User: A methionine on one helix of Alba, an archaeal DNA/RNA-binding protein, lies in the middle of the patch covered by a 65-residue minibinder. How does the binder fit around it?

Target sequence: MANKSSTESEGTKAEAQKAKAPGEENVIYVGSKPPMSYVMACLVQLNGGAPSVTLKARGRAISGAVDVAEMLRNRFMKDALKVKSINISTEQLEAEGGRMKNVSAIEIVLEKK

Starting binder: SDDDLKENKYGFGKAELIIHIIELVRILIKIKGSSGEYEEILANIEKYNHDTLARIFDSLVAELD

This is the structural model for those sequences.
């Protein structure tokens, strides 16, 4: 089952300009699933040719995103990934009734060495 | 049908386990080289039931420890 068996990553010149949202590729949004679920999603992307993956998480999912990053670095892609960047922020989300709610967020970029 | 509804301890159904086992085998071949066990797993991957896939997945993950 080839989720990227097309030539889109082969350097075919026709695909050079197809995406205008470059920061959205290879993003894994970490939620309430077990960390292994997100680890495997990252491995599919990285083994499929992606040079990096970005883990995004909010609130209580932040701990899981750190767990996922460390599982990748220390077990599944040992000595093959580096932490390119870690950014934290506050995001405002609209709750029911139009009230804004502040939520902590993290972005972890893991890059192949 | 019941087999198709099962999930392992990580929430992976049968189709997900198949994909993930293939990825783990690829990683292990890069680290340890090919083996008859890996080739047998890949040759029979579509024939295993969920319980067998879950055991294979856990065994492959343990090889990365």
């Amino acid at each position: 089952m080839a989720n990227k068996s097309s030539t889109e990553s082969e350097g075919t010149k026709a695909e050079a300009q197809k995406a205008k949202a470059p920061g959205e590729e290879n993003v894994i949004y970490v939620g309430s699933k077990p960390p292994m679920s997100y680890v495997m999603a990252c491995l599919v992307q990285l083994n499929g040719g992606a040079p990096s993956v970005t883990l995004k998480a909010r609130g209580r999912a932040i701990s899981g995103a750190v767990d996922v990053a460390e599982m990748l670095r220390n077990r599944f892609m040992k000595d093959a990934l580096k932490v390119k960047s870690i950014n934290i922020s506050t995001e405002q989300l609209e709750a029911e009734g139009g009230r804004m709610k502040n939520v902590s967020a993290i972005e972890i970029v893991l890059e192949k060495k | 049908s019941d087999d198709d509804l099962k999930e392992n301890k990580y929430g992976f159904g049968k189709a997900e386990l198949i994909i993930h086992i293939i990825e783990l085998v690829r990683i292990l071949i890069k680290i340890k080289g090919s083996s008859g066990e890996y080739e047998e797993i890949l040759a029979n991957i579509e024939k295993y039931n969920h319980d067998t896939l879950a055991r294979i997945f856990d065994s492959l993950v343990a090889e990365l420890d």

Reply: All structures and outcomes here are computed predictions, plausible but unconfirmed by measurement. That methionine is the target's M40, surrounded by the binder's F12, H20, L24 and F57. The target's M36, L43 and F76 extend the nonpolar surface, while its N47 and R75 offer polar partners. Each candidate is compared with the baseline, the best design so far.

User: The binder's L64, in helix 3, rests on the target's F76. What is the expected affinity change for L64G?

Reply: A decrease. G64 only grazes the target's R75. The binder's V61 loses F76 and its F12 loses M36, although its Y10 gains a backbone hydrogen bond to the target's S37. Removing the side chain probably uncovers F76 and loosens the helix end.

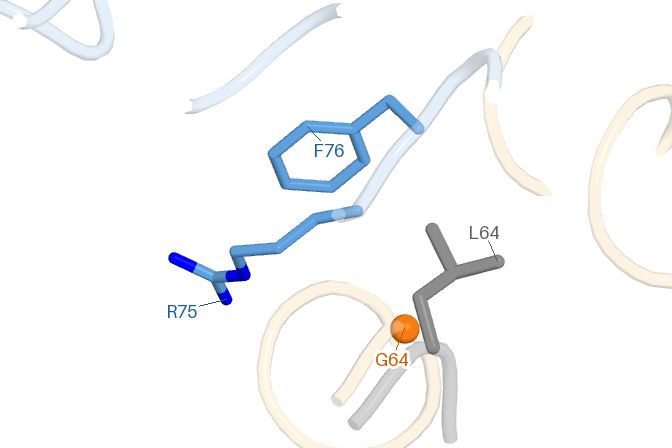
L64G beside the target's R75 and F76, with the old side chain gray, the new residue orange and target residues blue. Only one of the repeated predictions is pictured each time, with dashes for its possible hydrogen bonds; the text goes by what most predictions agree on, which may be fewer bonds.

User: Does L64F, replacing that same leucine against F76, strengthen the binder's hold?

Reply: Yes, predicted binding is much stronger. F64 lies against both R75 and F76 of the target, while the binder's F12 slips off M36. A flat ring likely suits the neighbouring aromatic ring and the arginine's hydrocarbon stem. L64F joins the baseline.

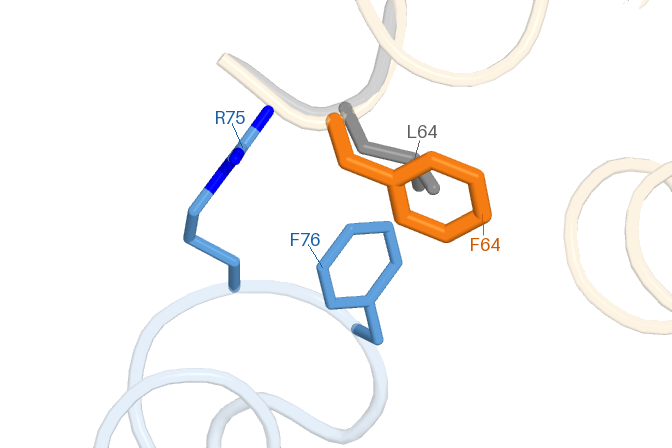
L64F with the target's R75 and F76.

User: The binder's loop residue K9 just brushes the target's P34. Is complex formation favoured or disfavoured by K9Y?

Reply: Strongly disfavoured, in the prediction. Y9 makes the same glancing contact with P34, so the contacts do not explain the loss.

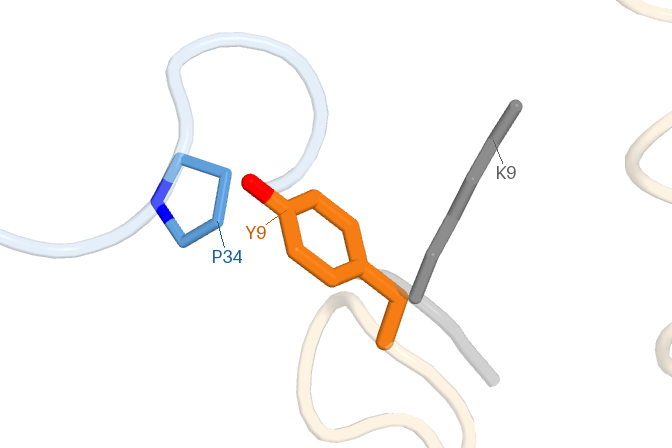
K9Y near the target's P34.

User: R26, in binder helix 1, hydrogen-bonds to the backbone of the target's N47. Does R26S gain or lose affinity?

Reply: Neither; predicted affinity is conserved. S26 also hydrogen-bonds to N47, suggesting that arginine's length and charge are dispensable. A tie leaves the baseline unchanged, so R26 stays.

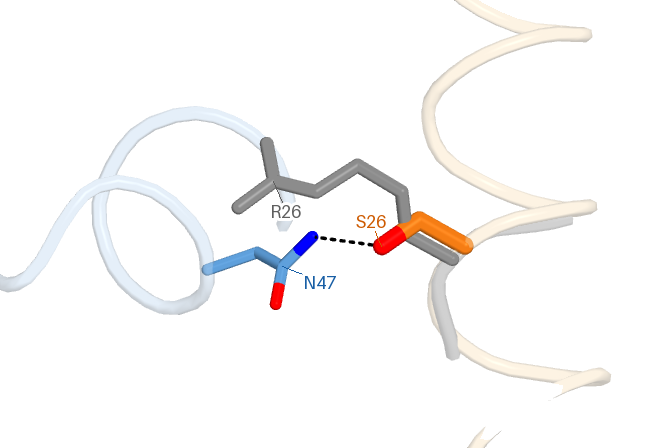
R26S with the target's N47.

User: H20, also in binder helix 1, sits against the target's M40. Were the binder to carry H20K, how would it fare?

Reply: Likely far worse than the baseline. K20 still meets M40, but the binder's F12 loses M40, its L24 loses F76, and its E23 loses a hydrogen bond to N47. A new bond from the binder's K30 to the N47 backbone does not compensate. A flexible, charged chain probably fits poorly in this nonpolar cluster.

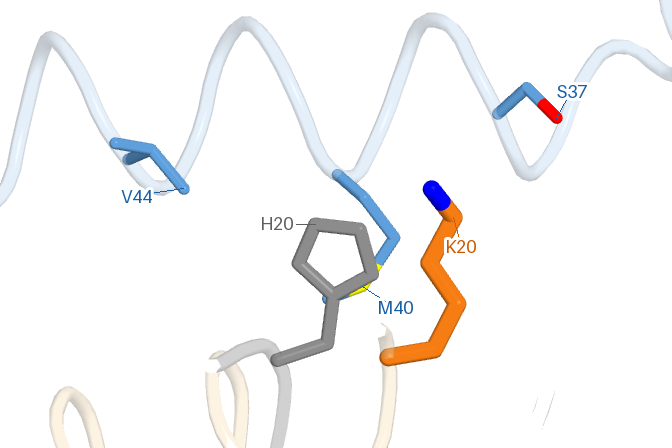
H20K among the target's S37, M40 and V44.

User: L24 in binder helix 1 bridges the target's M40 and F76. Would L24M help or hurt?

Reply: It is predicted to hurt badly. M24 keeps M40 but lets go of F76. Leucine's branched end may fill the space between them better than a slender, flexible methionine.

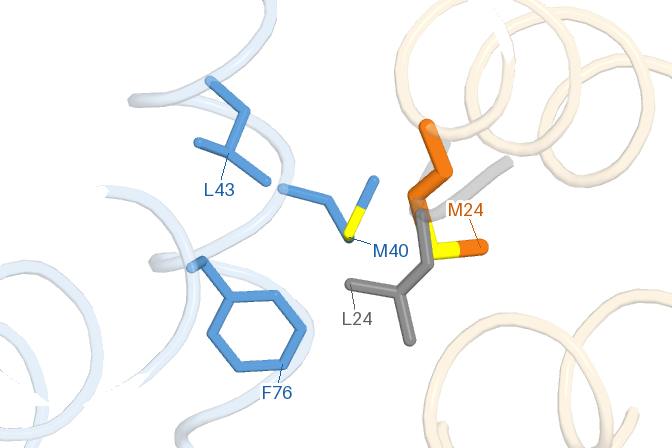
L24M with the target's M40, L43 and F76.

User: The binder's loop residue Y10 leans on the target's M36. What affinity change is expected for Y10Q?

Reply: A decrease. Q10 contacts the target's P34 and M36 and makes a backbone hydrogen bond to S37, yet the binder's L24 loses F76 and its F57 loses M36. The local gains seem not to repay the lost ring and the looser packing elsewhere.

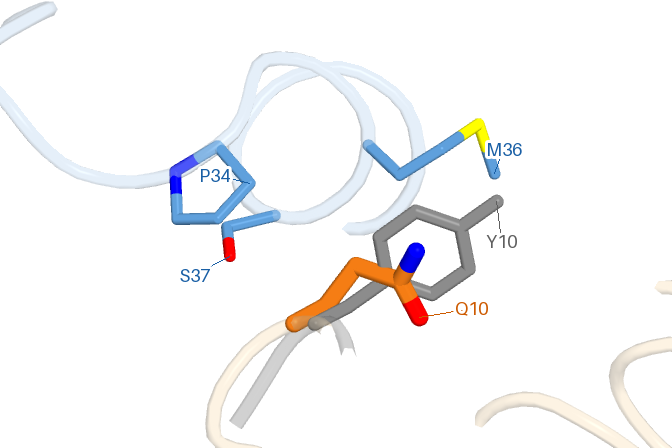
Y10Q with the target's P34, M36 and S37.

User: D65, at the binder's C-terminus, forms a salt bridge with the target's R75. Does D65E tighten the hold?

Reply: No, modelled binding stays roughly where it was. E65 only skims R75, while the binder's F64 gains a backbone hydrogen bond to that arginine. The changes may offset each other, or the bridge may contribute little. D65 stays.

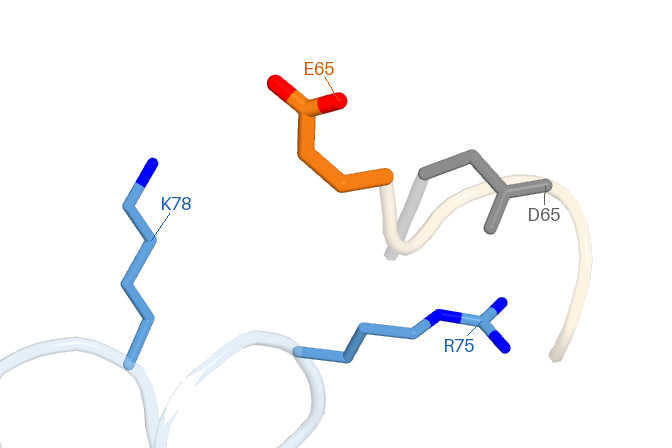
D65E near the target's R75 and K78.

User: D4, in the binder's N-terminal loop, has no lasting contact with the target. Does D4E favour or disfavour the complex?

Reply: Neither; predicted formation is unaffected. E4 makes no stable contact either, as seems reasonable for a swap that conserves charge away from the interface.

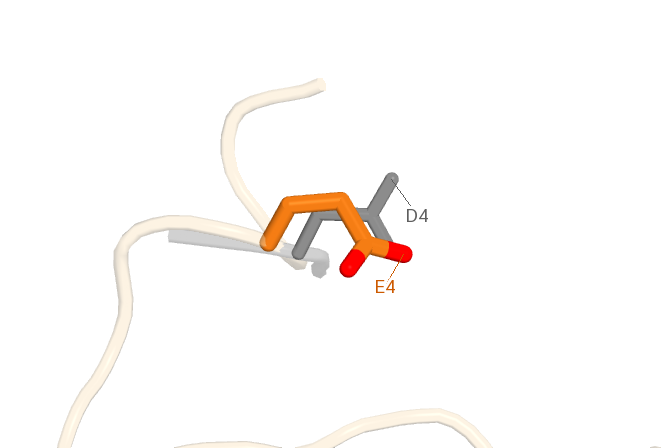
D4E, with no target residue near enough to draw.

User: F57 in binder helix 3 covers the target's M36 and M40. Does the F57W candidate gain or lose affinity against the baseline?

Reply: It loses a great deal of predicted affinity. W57 still reaches both methionines, but the salt bridge from the binder's D65 to R75 disappears. The larger ring may crowd the site and shift helix 3, though the contacts alone do not account for so large a drop.

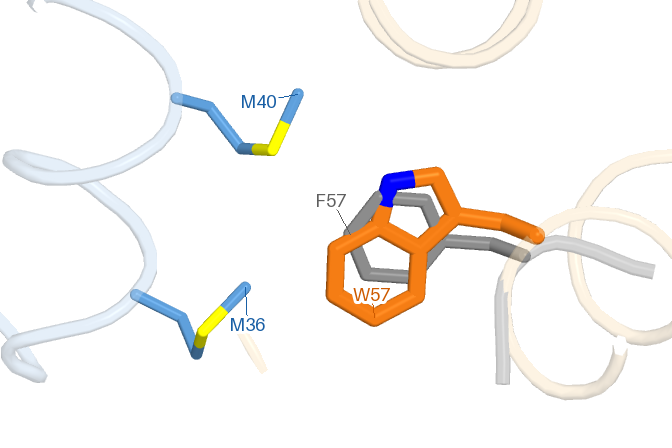
F57W with the target's M36 and M40.

User: The binder's loop residue F12 nestles against the target's S37 and M40. How would a binder carrying F12K fare?

Reply: Likely much worse than the baseline. K12 loses M40 and hardly reaches S37. The swap probably strips nonpolar cover from the central methionine and puts a charge beside it.

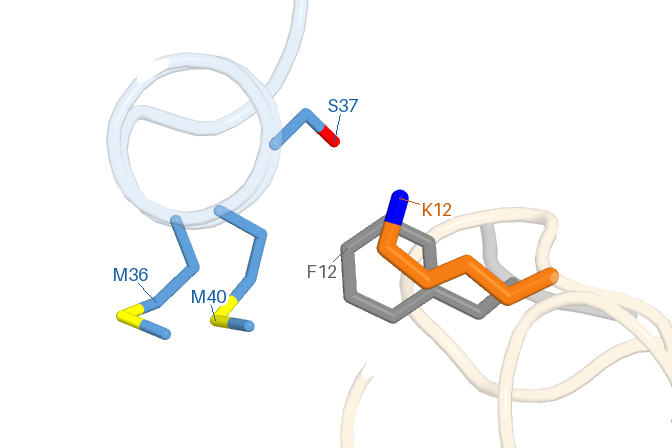
F12K with the target's M36, S37 and M40.

User: Back at the binder's H20, which touches the target's M40, would H20M help or hurt?

Reply: Hurt, and severely, by the prediction. M20 still lies against M40, so the contacts offer no clear cause. Since lysine also fares badly, the trouble may be a flexible chain replacing a flat ring, with or without a charge.

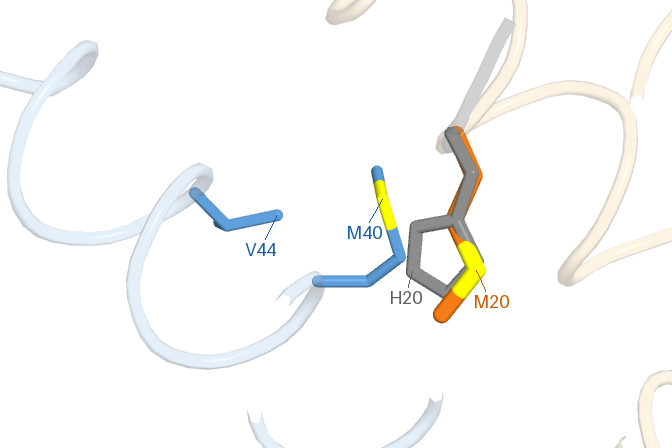
H20M with the target's M40 and V44.

User: The binder's Y10 rests on the target's M36. What is the expected affinity change for Y10I?

Reply: A large decrease. I10 only grazes the target's P34, M36 and S37, while the binder's L24 loses F76 and its F57 loses M36. As with glutamine, the ring seems to be missed, and isoleucine makes no firm contacts in its place.

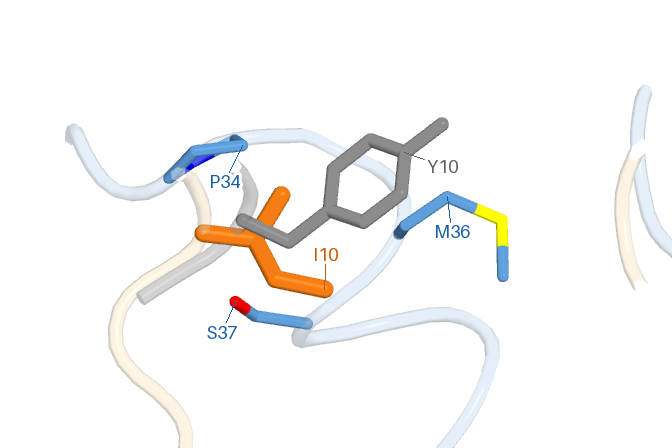
Y10I with the target's P34, M36 and S37.

User: Does H20Y, replacing the binder's histidine against the target's M40, strengthen the hold?

Reply: Yes, it strengthens predicted binding. Y20 keeps the target's M40 and extends to its V44. Unlike lysine and methionine, tyrosine preserves histidine's flat shape, and it plausibly gains by covering the next turn of the target helix. The baseline now carries H20Y/L64F.

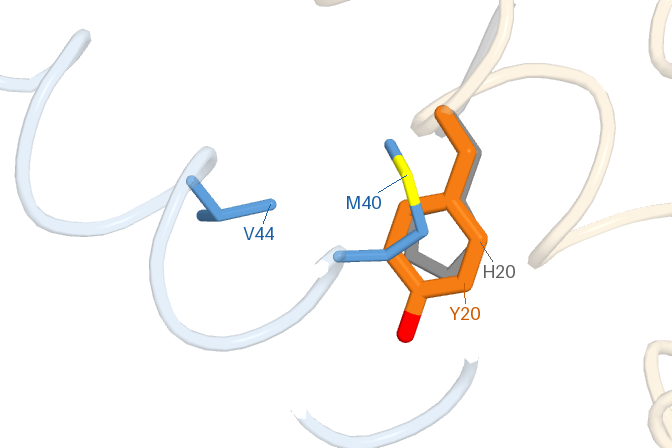
H20Y with the target's M40 and V44.

User: F64 in binder helix 3 lies across the target's R75 and F76. Is complex formation favoured or disfavoured by F64W?

Reply: Disfavoured, as modelled. W64 keeps both partners and adds a backbone hydrogen bond to R75, and the binder's K30 hydrogen-bonds to the target's N47. However, the binder's L24 loses F76 and its E23 loses a backbone hydrogen bond to N47. Tryptophan may be bulky enough to unseat helix 1, leaving phenylalanine the best fit of those tried.

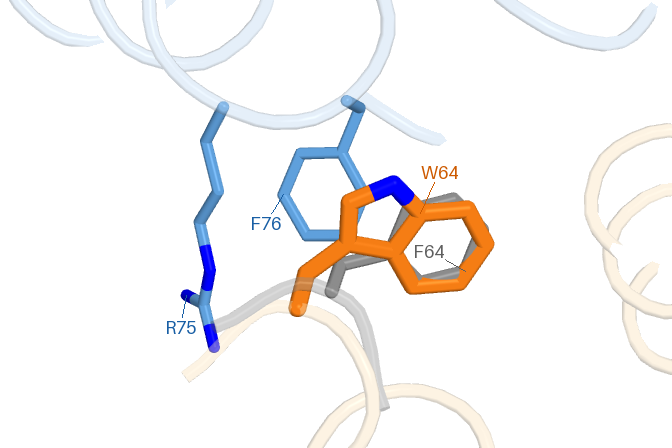
F64W with the target's R75 and F76, the old binder laid onto the new pose.

User: A62 in binder helix 3 lightly brushes the target's R75. Does the A62L candidate gain or lose affinity?

Reply: Neither; computed affinity is conserved. L62 has no lasting target contact, so its extra bulk probably goes unused.

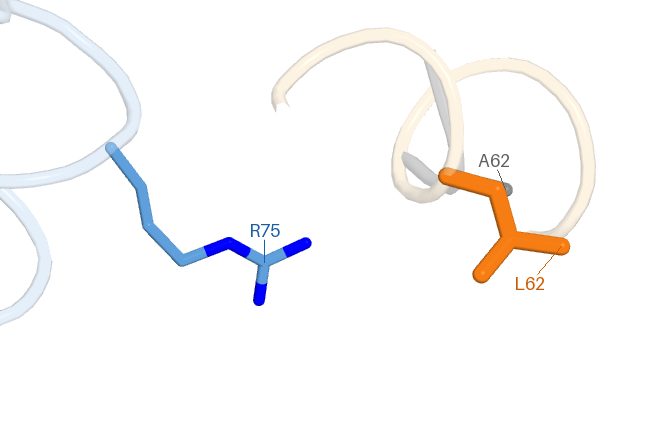
A62L near the target's R75.

User: E23 in binder helix 1 touches the target's V44 and hydrogen-bonds to N47 through both side chain and backbone. Were the binder to carry E23S, how would it fare?

Reply: Likely on par with the baseline. S23 only skims the target's L43, V44 and N47, and the binder's D65 loses its salt bridge. The lost polar contacts may be worth little because water competes for them.

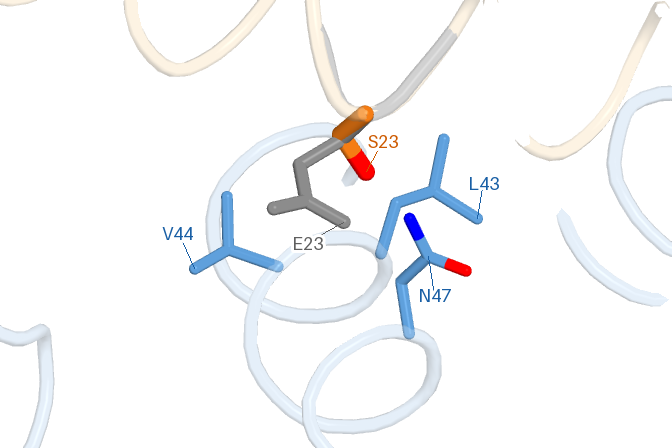
E23S with the target's L43, V44 and N47, the old binder laid onto the new pose.

User: I27 in binder helix 1 meets the target's L43 and N47. Would I27L help or hurt?

Reply: Neither, really, by the prediction. L27 keeps both partners, so either branched shape seems to fit.

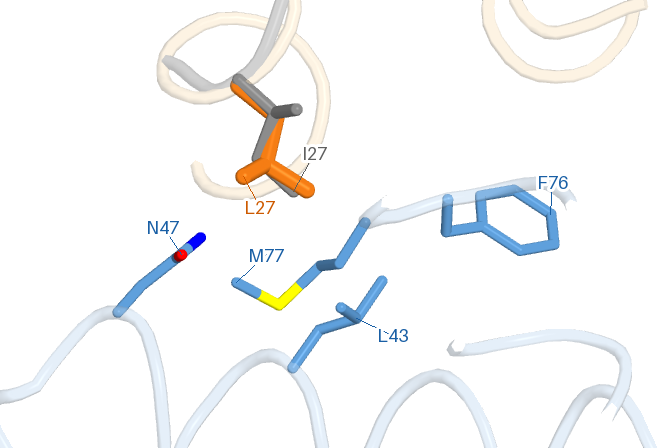
I27L with the target's L43, N47, F76 and M77.

User: Which candidate ranks best overall?

Reply: H20Y/L64F, predicted to bind far better than the start: SDDDLKENKYGFGKAELIIYIIELVRILIKIKGSSGEYEEILANIEKYNHDTLARIFDSLVAEFD

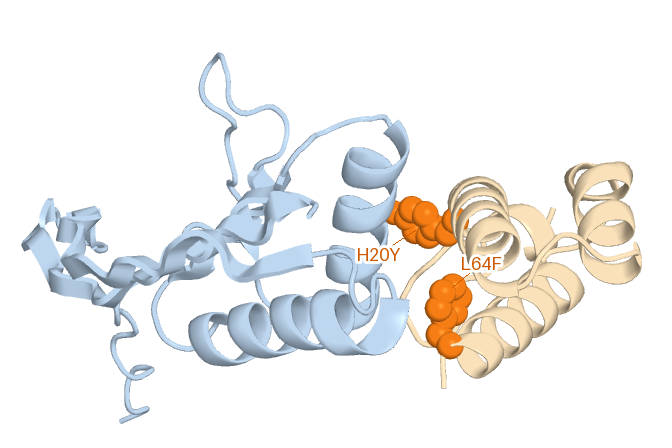
The whole complex, with the target pale blue, the binder pale orange and the side chains that differ from the start as orange spheres.

User: What does this target want from a binder?

Reply: The predictions favour closely fitted nonpolar cover over the target's M36, M40, V44 and F76. On the binder, that means tyrosine at 10 and 20, phenylalanine at 12, 57 and 64, and leucine at 24. They disfavour flexible chains in place of the rings at 10, 12 and 20, isoleucine at 10, methionine at 24, tryptophan at 57 or 64, glycine at 64 and, for unclear reasons, tyrosine at 9. Binder positions 4, 23, 26, 27, 62 and 65 tolerate the swaps tried, so shape at the centre appears to matter more than polar bonds at the rim.